Designing an antibody Fv against methionyl-tRNA formyltransferase

Our target was this methionyl-tRNA formyltransferase sequence from the Terrabacteria group, possibly a single domain of the enzyme: MSKIIFMGTPDFSTSILEMLIEKEEVIAVVTQPDRPVGRKRVLTPPPVKQVAVAHQIPVYQPEKLVHSDELEQLLAMECDLIVTAAFGQLLPEQLLEHPRFWCCKRTRILIT

And this was the starting Fv: VH: EVQLVQSGAEVKKPGASVKVSCKASGYIFTIATIYWVRQAPGQGLEWIGEIDPKNGNTNFNEKFKSRATLTVDTSTSTAYLELSSLRSEDTAVYYCARKQPHGYWGQGTLVTVSS VL: DIQMTQSPSSLSASVGDRVTITCKASQNVRRRLAWFQQKPGKAPKGLIYSARFLSSGVPSRFSGSGSGTDFTLTISSLQPEDFATYYCQQDFSDTLTFGQGTKVEIK

A model of the two together, with the target as the first chain:
Amino acid sequence: MSKIIFMGTPDFSTSILEMLIEKEEVIAVVTQPDRPVGRKRVLTPPPVKQVAVAHQIPVYQPEKLVHSDELEQLLAMECDLIVTAAFGQLLPEQLLEHPRFWCCKRTRILIT
Amino acid sequence: EVQLVQSGAEVKKPGASVKVSCKASGYIFTIATIYWVRQAPGQGLEWIGEIDPKNGNTNFNEKFKSRATLTVDTSTSTAYLELSSLRSEDTAVYYCARKQPHGYWGQGTLVTVSS
Amino acid sequence: DIQMTQSPSSLSASVGDRVTITCKASQNVRRRLAWFQQKPGKAPKGLIYSARFLSSGVPSRFSGSGSGTDFTLTISSLQPEDFATYYCQQDFSDTLTFGQGTKVEIK
Repeated sequence: MSKIIFMGTPDFSTSILEMLIEKEEVIAVVTQPDRPVGRKRVLTPPPVKQVAVAHQIPVYQPEKLVHSDELEQLLAMECDLIVTAAFGQLLPEQLLEHPRFWCCKRTRILIT
Repeated sequence: EVQLVQSGAEVKKPGASVKVSCKASGYIFTIATIYWVRQAPGQGLEWIGEIDPKNGNTNFNEKFKSRATLTVDTSTSTAYLELSSLRSEDTAVYYCARKQPHGYWGQGTLVTVSS
Repeated sequence: DIQMTQSPSSLSASVGDRVTITCKASQNVRRRLAWFQQKPGKAPKGLIYSARFLSSGVPSRFSGSGSGTDFTLTISSLQPEDFATYYCQQDFSDTLTFGQGTKVEIK
């Protein structure tokens, strides 16, 4: 089983995350911060966060990943792959080169 | 600031055991692997093994696997190396280090094995 | 195990010189290569991680390059405080290995 850091935010990314949780070892999830939603502006967790919490996977929600404390923590983790699916922020080169094998940006790689 | 602080120097007789501690601070202890290295006088660096503090999983250099024990205490953010059946060639400075990134090392612990 | 071979084993250079140290891995380690500096009587200090990124607090005269099996540490203008032994290390495999070291002496 590969150690994976998953990065994604919207609902359509959750099916990829759930498949990875089933088949591999998801060690961390990176997603956008909770945002106000609706007319009452209720702080709402991203769909990816909701899946991660339900599976007791650590969640990282930097406002900006570049130069963040969250980046330093992610770089300290050993991982085999980084999988991104609509995360919504630029990935610094240190993180792109961090996984033992590579950073995967497309869901097609996981399906094929 | 990330720091790894090791226990003091030890003098042991052949056949004894030694236990070296490595207290980590300045980061979340469970996110990063701790590895152990030794350096005999005038020699290079020799990897002993490593431990993942999150789950206790270990990898060892085969040379040490039968004699080395790695443990962690997450409540005190401390890693331990225990080396048994000591011989004179085990005389070295023993280091702990955090595996990723920036290369943080403890100050070293001299272990002297003499009859 | 993946063997790491450094060249040269030692060198002498003057302040201001450009110094290049190489490290060859016996197998492809991608960019899972770190460089460390060790002064006499001191613990090693991290210089470079992931082949090319400077560790925190390391002067910009240090740089790393390479991927796969061939790696280089460069000191662009040698300073008196750079007298030390330099080690490469791979962490691609489950068994970490170090190069034998390169001793840099100041003339």

The structures were all modeled, so take every effect on binding as a prediction rather than a measurement. Numbering runs sequentially along each chain. Antibody residues carry VH or VL, and all others belong to the target.

Let's begin with the site, which had two sides. VH faced a helix and loop where Leu75 and Ala76 lay between the acidic Glu72 and Glu78. VL faced a helix bearing Glu93, Gln94 and Glu97, followed by a loop with Arg100 and Phe101.

Mutant 1. VH R98V with VL D94Q was predicted to impair binding severely. In the starting design, VH Arg98 had only grazed Ala76, as VL Asp94 had Arg100. The mutant could not be placed reliably on the target, and such faint contacts did not explain so large a loss.

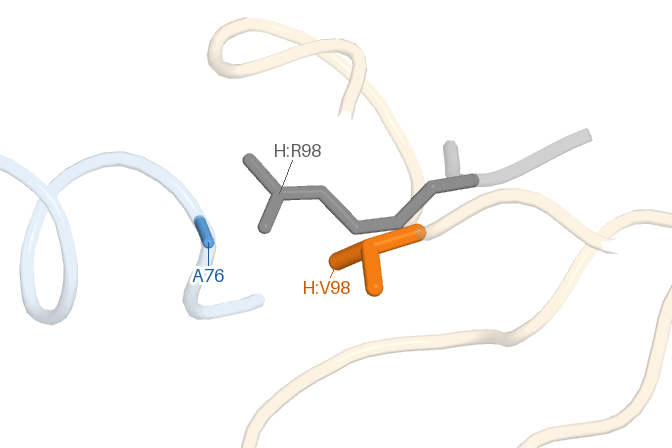
VH R98V is shown beside Ala76, with the old side chain gray, the new one orange and the target blue, as in all the close-ups. Here and below, any dashes link polar atoms that lie close in one sampled model; the text counts only contacts that most of the models share.

Mutant 2. With VH I31P and H102N plus VL Y49F and F92L, predicted affinity decreased. VH Ile31 had rested against Gln73 and Ala76, whereas proline met Met77. VL Leu92 kept the backbone hydrogen bond to Arg100 but lacked the phenylalanine's packing against Arg100 and Phe101. VH Asn102 still hydrogen-bonded to Glu72, and VL Phe49 settled against Leu75 and Gln94. The lost packing may have outweighed the gains here and elsewhere.

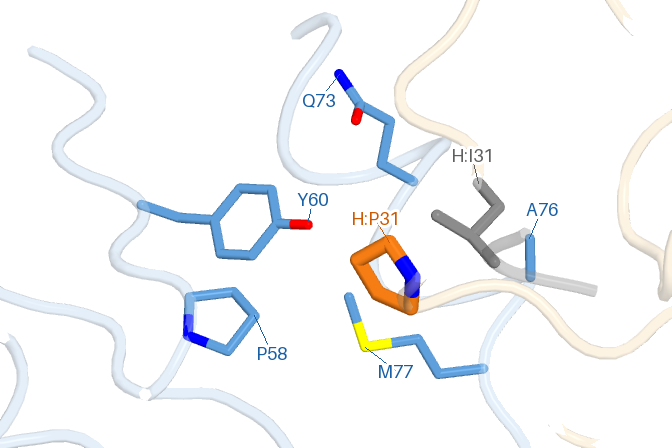
VH I31P is shown with Gln73, Ala76 and Met77.

Mutant 3. Together, VL R31K, S50T, D91S and T95P were predicted to stabilize the complex. VL Lys31 preserved the salt bridge to Glu97 and also packed against it. VL Thr50, a methyl group larger than serine, turned a marginal contact with that glutamate into close packing. VL positions 91 and 95 had no consistent target contact before or after, but may have shaped their loop, and VL Arg32 gained a salt bridge to Glu78. No single mutation could take the credit, and all four went forward in what became the current lead.

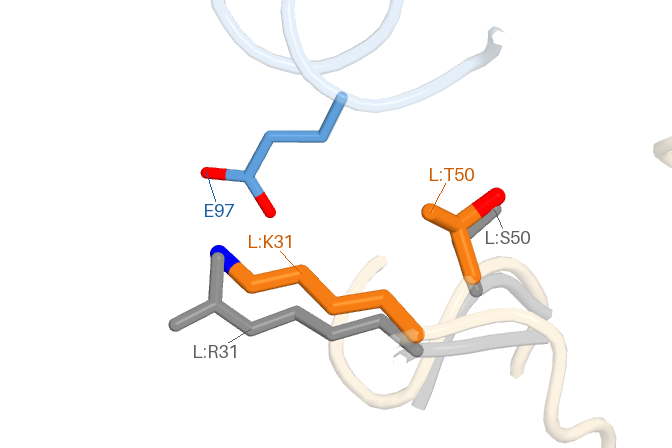
VL R31K and S50T are shown around Glu97.

Mutant 4. Next came VH K54L and VL R32Y, and predicted binding was sharply reduced. VH Lys54 had merely brushed Ile27. VL Arg32, however, had paired with Glu78, hydrogen-bonded to the Cys79 backbone and lain against Arg100. Tyrosine cannot supply that positive charge, making it the likelier cause, although there was no dependable model of the new complex.

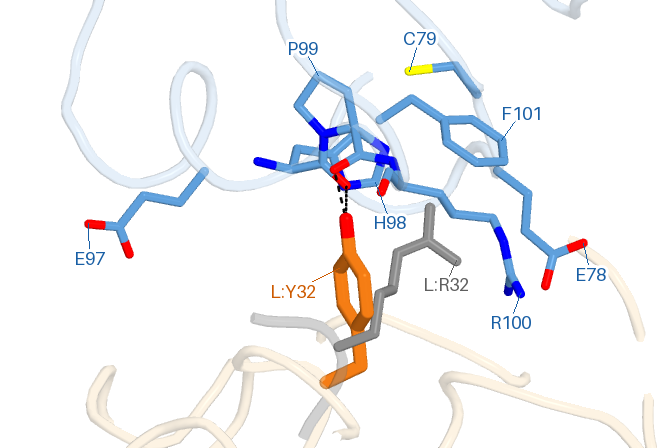
VL R32Y is shown with Glu78, Cys79 and the stretch from Glu97 to Phe101.

Mutant 5. Combining VH Q100L with VL Y49F, F53G and S93K was predicted to destabilize the complex greatly. Its binding position was uncertain, so we can reason only from the old contacts. VH Gln100 had hydrogen-bonded to the Met77 backbone, which a leucine side chain cannot do. VL Phe53 had covered Glu93, Gln94 and Glu97, and glycine left nothing in place of that ring. Either loss could have mattered.

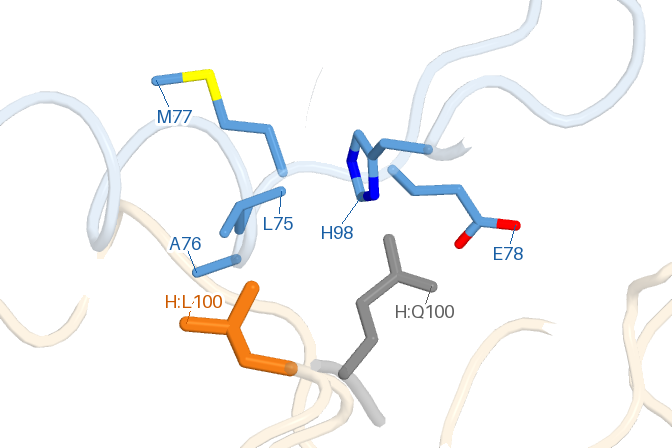
VH Q100L is overlaid on the current lead's pose, near Leu75, Ala76 and Met77.

Mutant 6. For VH T33S and Q100N with VL T50S and F92E, predicted affinity decreased steeply. VH position 33 stayed at the fringe of Glu78. VH Asn100 still met Ala76 but lost the bond to the Met77 backbone, perhaps for lack of reach. VL Ser50 gave up the packing on Glu97, and VL Arg32 lost its bridge to Glu78. You might expect VL Glu92 to pair with Arg100, yet it made no lasting contact where phenylalanine had engaged Arg100 and Phe101.

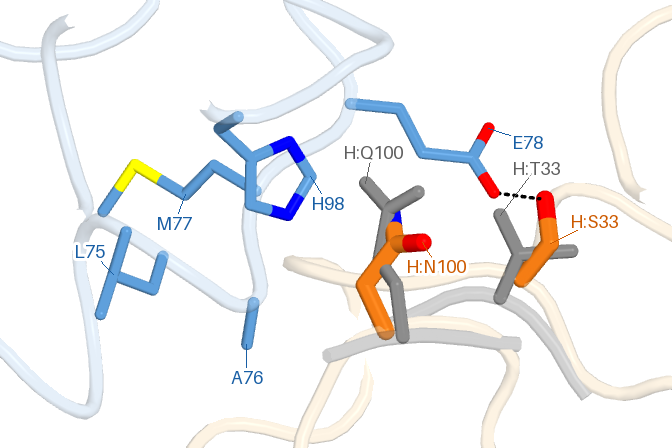
VH Q100N and T33S are shown with Ala76, Met77 and Glu78.

Mutant 7. The pair VH I31T and VL S93D was predicted to impair binding. VL Asp93 formed a salt bridge with Arg100, which serine had scarcely reached. But the smaller, more polar VH Thr31 only skimmed the surface where isoleucine had packed against Gln73 and Met77, and VH Asp52 lost its salt bridge to Lys3. The new charge pair apparently did not repay those losses.

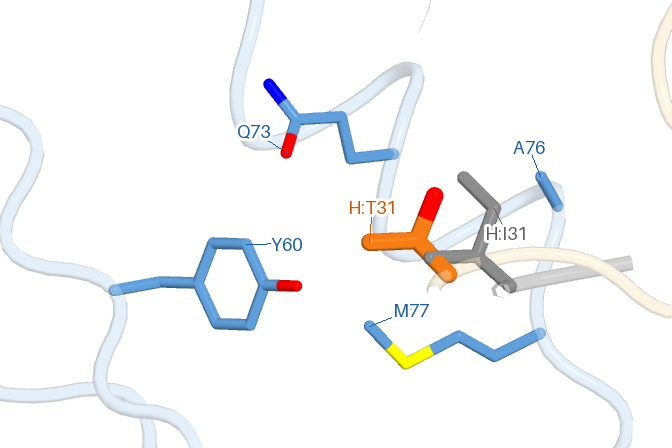
VH I31T is shown among Tyr60, Gln73, Ala76 and Met77.

Mutant 8. When VH A32M and P101V were joined by VL R32V and F92Y, predicted binding was greatly reduced. No trustworthy arrangement of the complex emerged. VH Ala32 had sat against Ala76, and VH Pro101 against Leu75 and Ala76, where differently shaped side chains may have fitted poorly. Valine also removed the charge with which VL Arg32 had held Glu78.

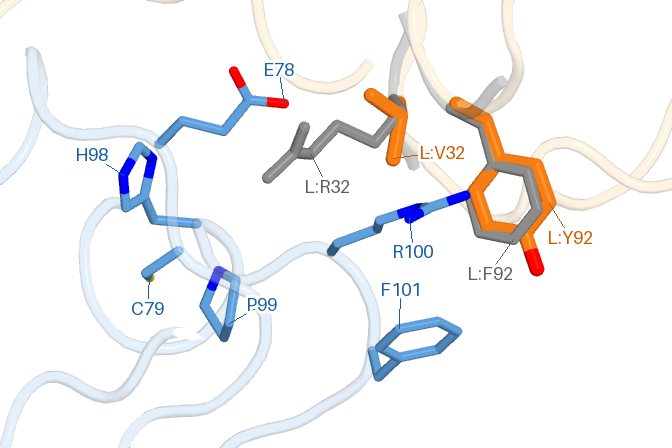
VL R32V and F92Y are overlaid on the current lead's pose, near Glu78, Arg100 and Phe101.

Mutant 9. VH Q100L and P101L, together with VL R30Y and R32A, were predicted to destabilize the complex severely. The VH pair had covered Leu75 to Met77, VL Arg30 had hydrogen-bonded to the backbone of Arg100 and Phe101, and VL Arg32 had bridged to Glu78. The model again gave no clear placement, plausibly because polar anchors had been removed from both chains at once.

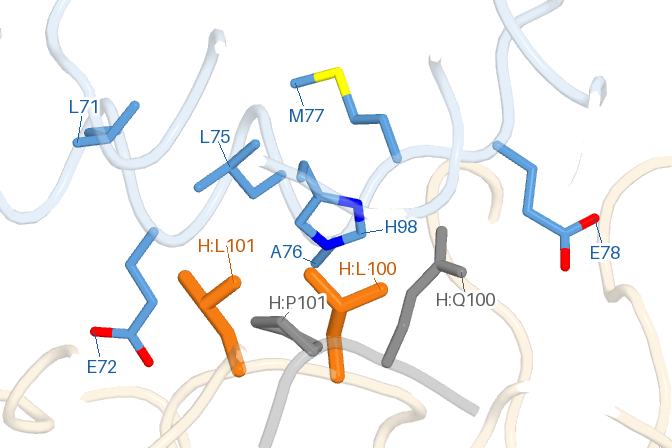
VH Q100L and P101L are shown with Glu72, Leu75, Ala76 and Met77.

Mutant 10. With VH A32L and VL F53N, there was a large decrease in predicted affinity. Leucine may have crowded Ala76 where alanine had fitted, and asparagine lacked the broad face that VL Phe53 had laid across Glu93, Gln94 and Glu97. Without a reliable bound structure, both explanations remained tentative.

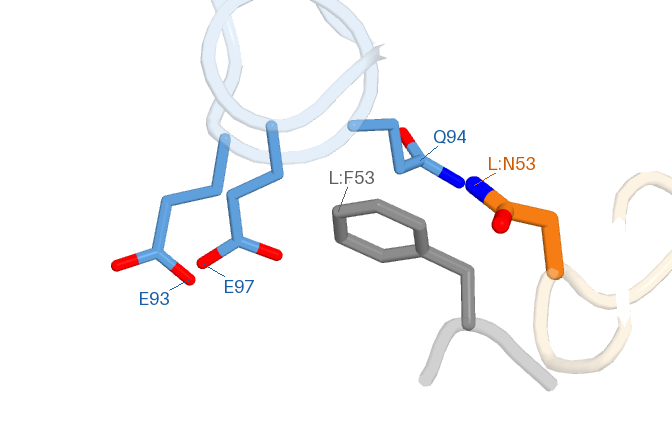
VL F53N is shown against Glu93, Gln94 and Glu97.

Mutant 11. VH T33N with VH E50R was predicted to improve binding. VH Glu50 had held a negative charge close to Glu78. Arginine made no stable target contact, so any benefit there probably came from relieving repulsion. VH Asn33 hydrogen-bonded to and packed against Glu78, which threonine had hardly touched, and VH Tyr35 did likewise. Notice that the gain came even though VH Lys99 and VL Arg32 lost their salt bridges to Glu78. This mutant became the current lead.

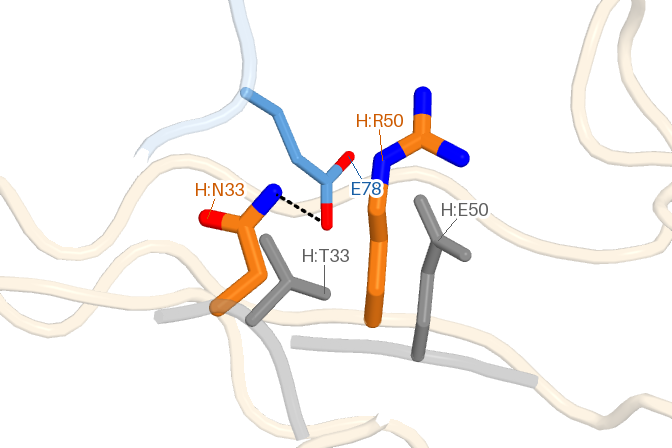
VH T33N and E50R are shown around Glu78.

Mutant 12. After VL R32Y and Y49F, predicted binding was much reduced. VL Tyr32 still lay against Arg100, but hydrogen-bonded to the backbone at Pro99 and Arg100, where arginine had bonded at Glu97 and His98. VL Lys31 and VL Thr50 stopped packing against Glu97, as did VL Arg30 against Phe101. VL Phe49 fitted more closely against Leu75 and Gln94. Since the current lead already lacked the VL Arg32 salt bridge, this suggested that the arginine also helped position its neighbors.

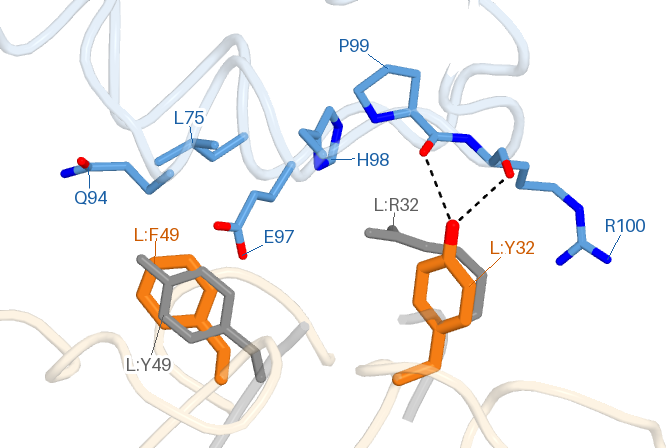
VL R32Y and Y49F are shown with Leu75, Gln94 and the stretch from Glu97 to Arg100.

Mutant 13. With VH Y35M and K99R, predicted affinity increased. VH Met35 gave up tyrosine's contacts with Glu78, and VH Asn33 lost its hold there too. In exchange, VH Arg99 formed a salt bridge to Glu78, where lysine had no longer been making steady contact. Next door, VH Gln100 gained packing against Ala76 and hydrogen bonds to the backbone of Leu75 and Met77. Arginine's longer reach may have let this loop seat better. Both mutations were carried into the current lead.

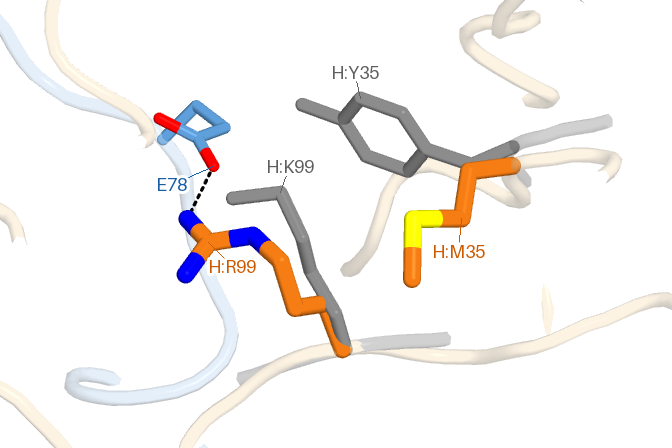
VH Y35M and K99R are shown around Glu78.

Mutant 14. VH K54Y plus VL F92V was predicted to impair binding heavily. VH position 54 only traded a glancing contact with Ile27 for one with Gln56. VL Val92, like leucine earlier, retained the backbone hydrogen bond to Arg100 but lost the packing against Arg100 and Phe101. That pointed toward the aromatic ring, although its effect was never isolated.

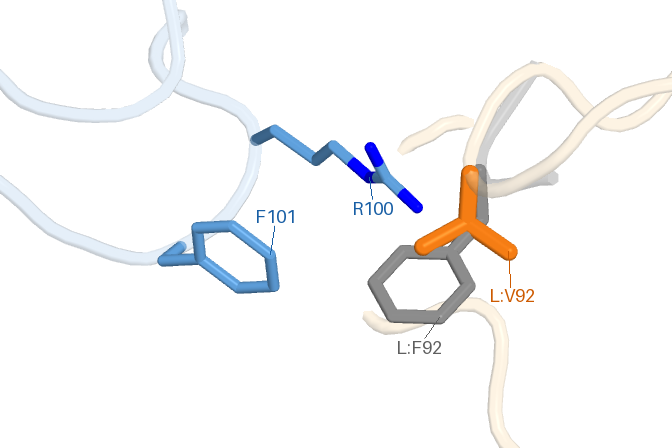
VL F92V is shown beside Arg100 and Phe101.

Mutant 15. VH N33Q, Q100S and H102F with VL R30F brought a steep decrease in predicted affinity. VH position 33 remained peripheral. VH Ser100 kept contact with Ala76 but lost the bonds to the target backbone, and VH Phe102 lay against Glu72 without histidine's hydrogen bond. VL Phe30 failed to take over arginine's contact with Phe101, and VH Pro101 no longer packed against Ala76. The remaining contacts seemed unable to compensate.

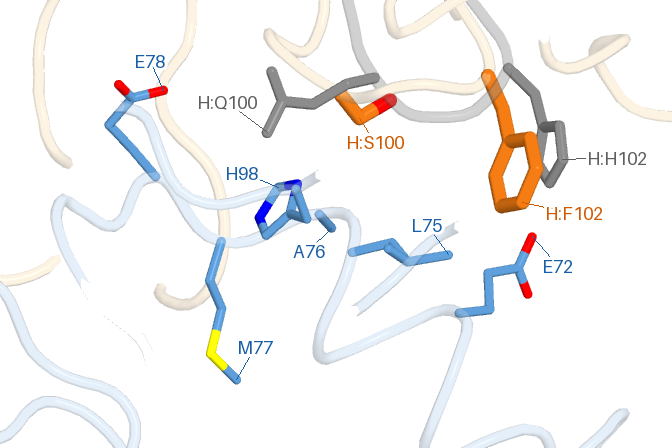
VH Q100S and H102F are shown with Glu72, Leu75, Ala76 and Met77.

The best design overall was mutant 13, with predicted binding greatly improved over the start. It carried VH T33N, Y35M, E50R and K99R, along with VL R31K, S50T, D91S and T95P, and its interface was modeled with confidence.

Here is its sequence: VH: EVQLVQSGAEVKKPGASVKVSCKASGYIFTIANIMWVRQAPGQGLEWIGRIDPKNGNTNFNEKFKSRATLTVDTSTSTAYLELSSLRSEDTAVYYCARRQPHGYWGQGTLVTVSS VL: DIQMTQSPSSLSASVGDRVTITCKASQNVRKRLAWFQQKPGKAPKGLIYTARFLSSGVPSRFSGSGSGTDFTLTISSLQPEDFATYYCQQSFSDPLTFGQGTKVEIK

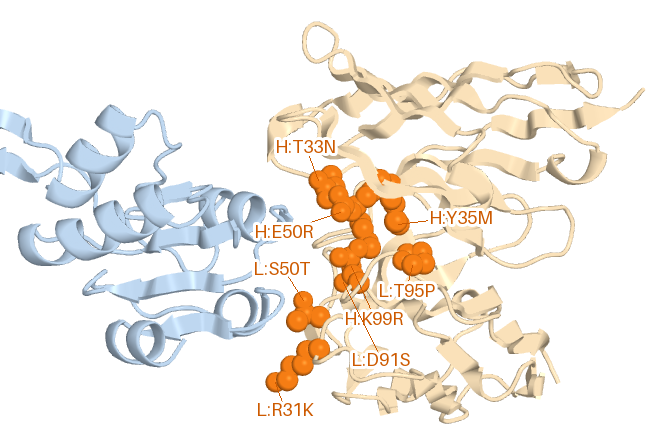
The whole final complex is shown with the target pale blue, the binder pale orange and the side chains that differ from the start as orange spheres.

So what did this target want? Mutations always came in groups, so the lesson at each position is an inference. The predictions favored positive side chains facing the glutamates: VH Arg99 and VL Arg32 at Glu78, VL Lys31 at Glu97, and VL Arg52 at Glu93 and Glu97. They favored hydrogen-bonding side chains with enough reach, namely VH Gln100 for the backbone of Leu75 and Met77, and VH His102 for Glu72, while the acidic VH Asp52 paired with Lys3.

For packing, they favored nonpolar VH Ile31 and compact VH Ala32 and VH Pro101 around Ala76, VL Thr50 against Glu97, and phenylalanines at VL 53 and VL 92, over the Glu93 helix and the Arg100 loop respectively. They argued against an acid at VH 50 near Glu78, extra bulk against Ala76, a shorter or nonpolar side chain at VH 100, and replacing VL Arg30, VL Arg32 or either of those phenylalanines.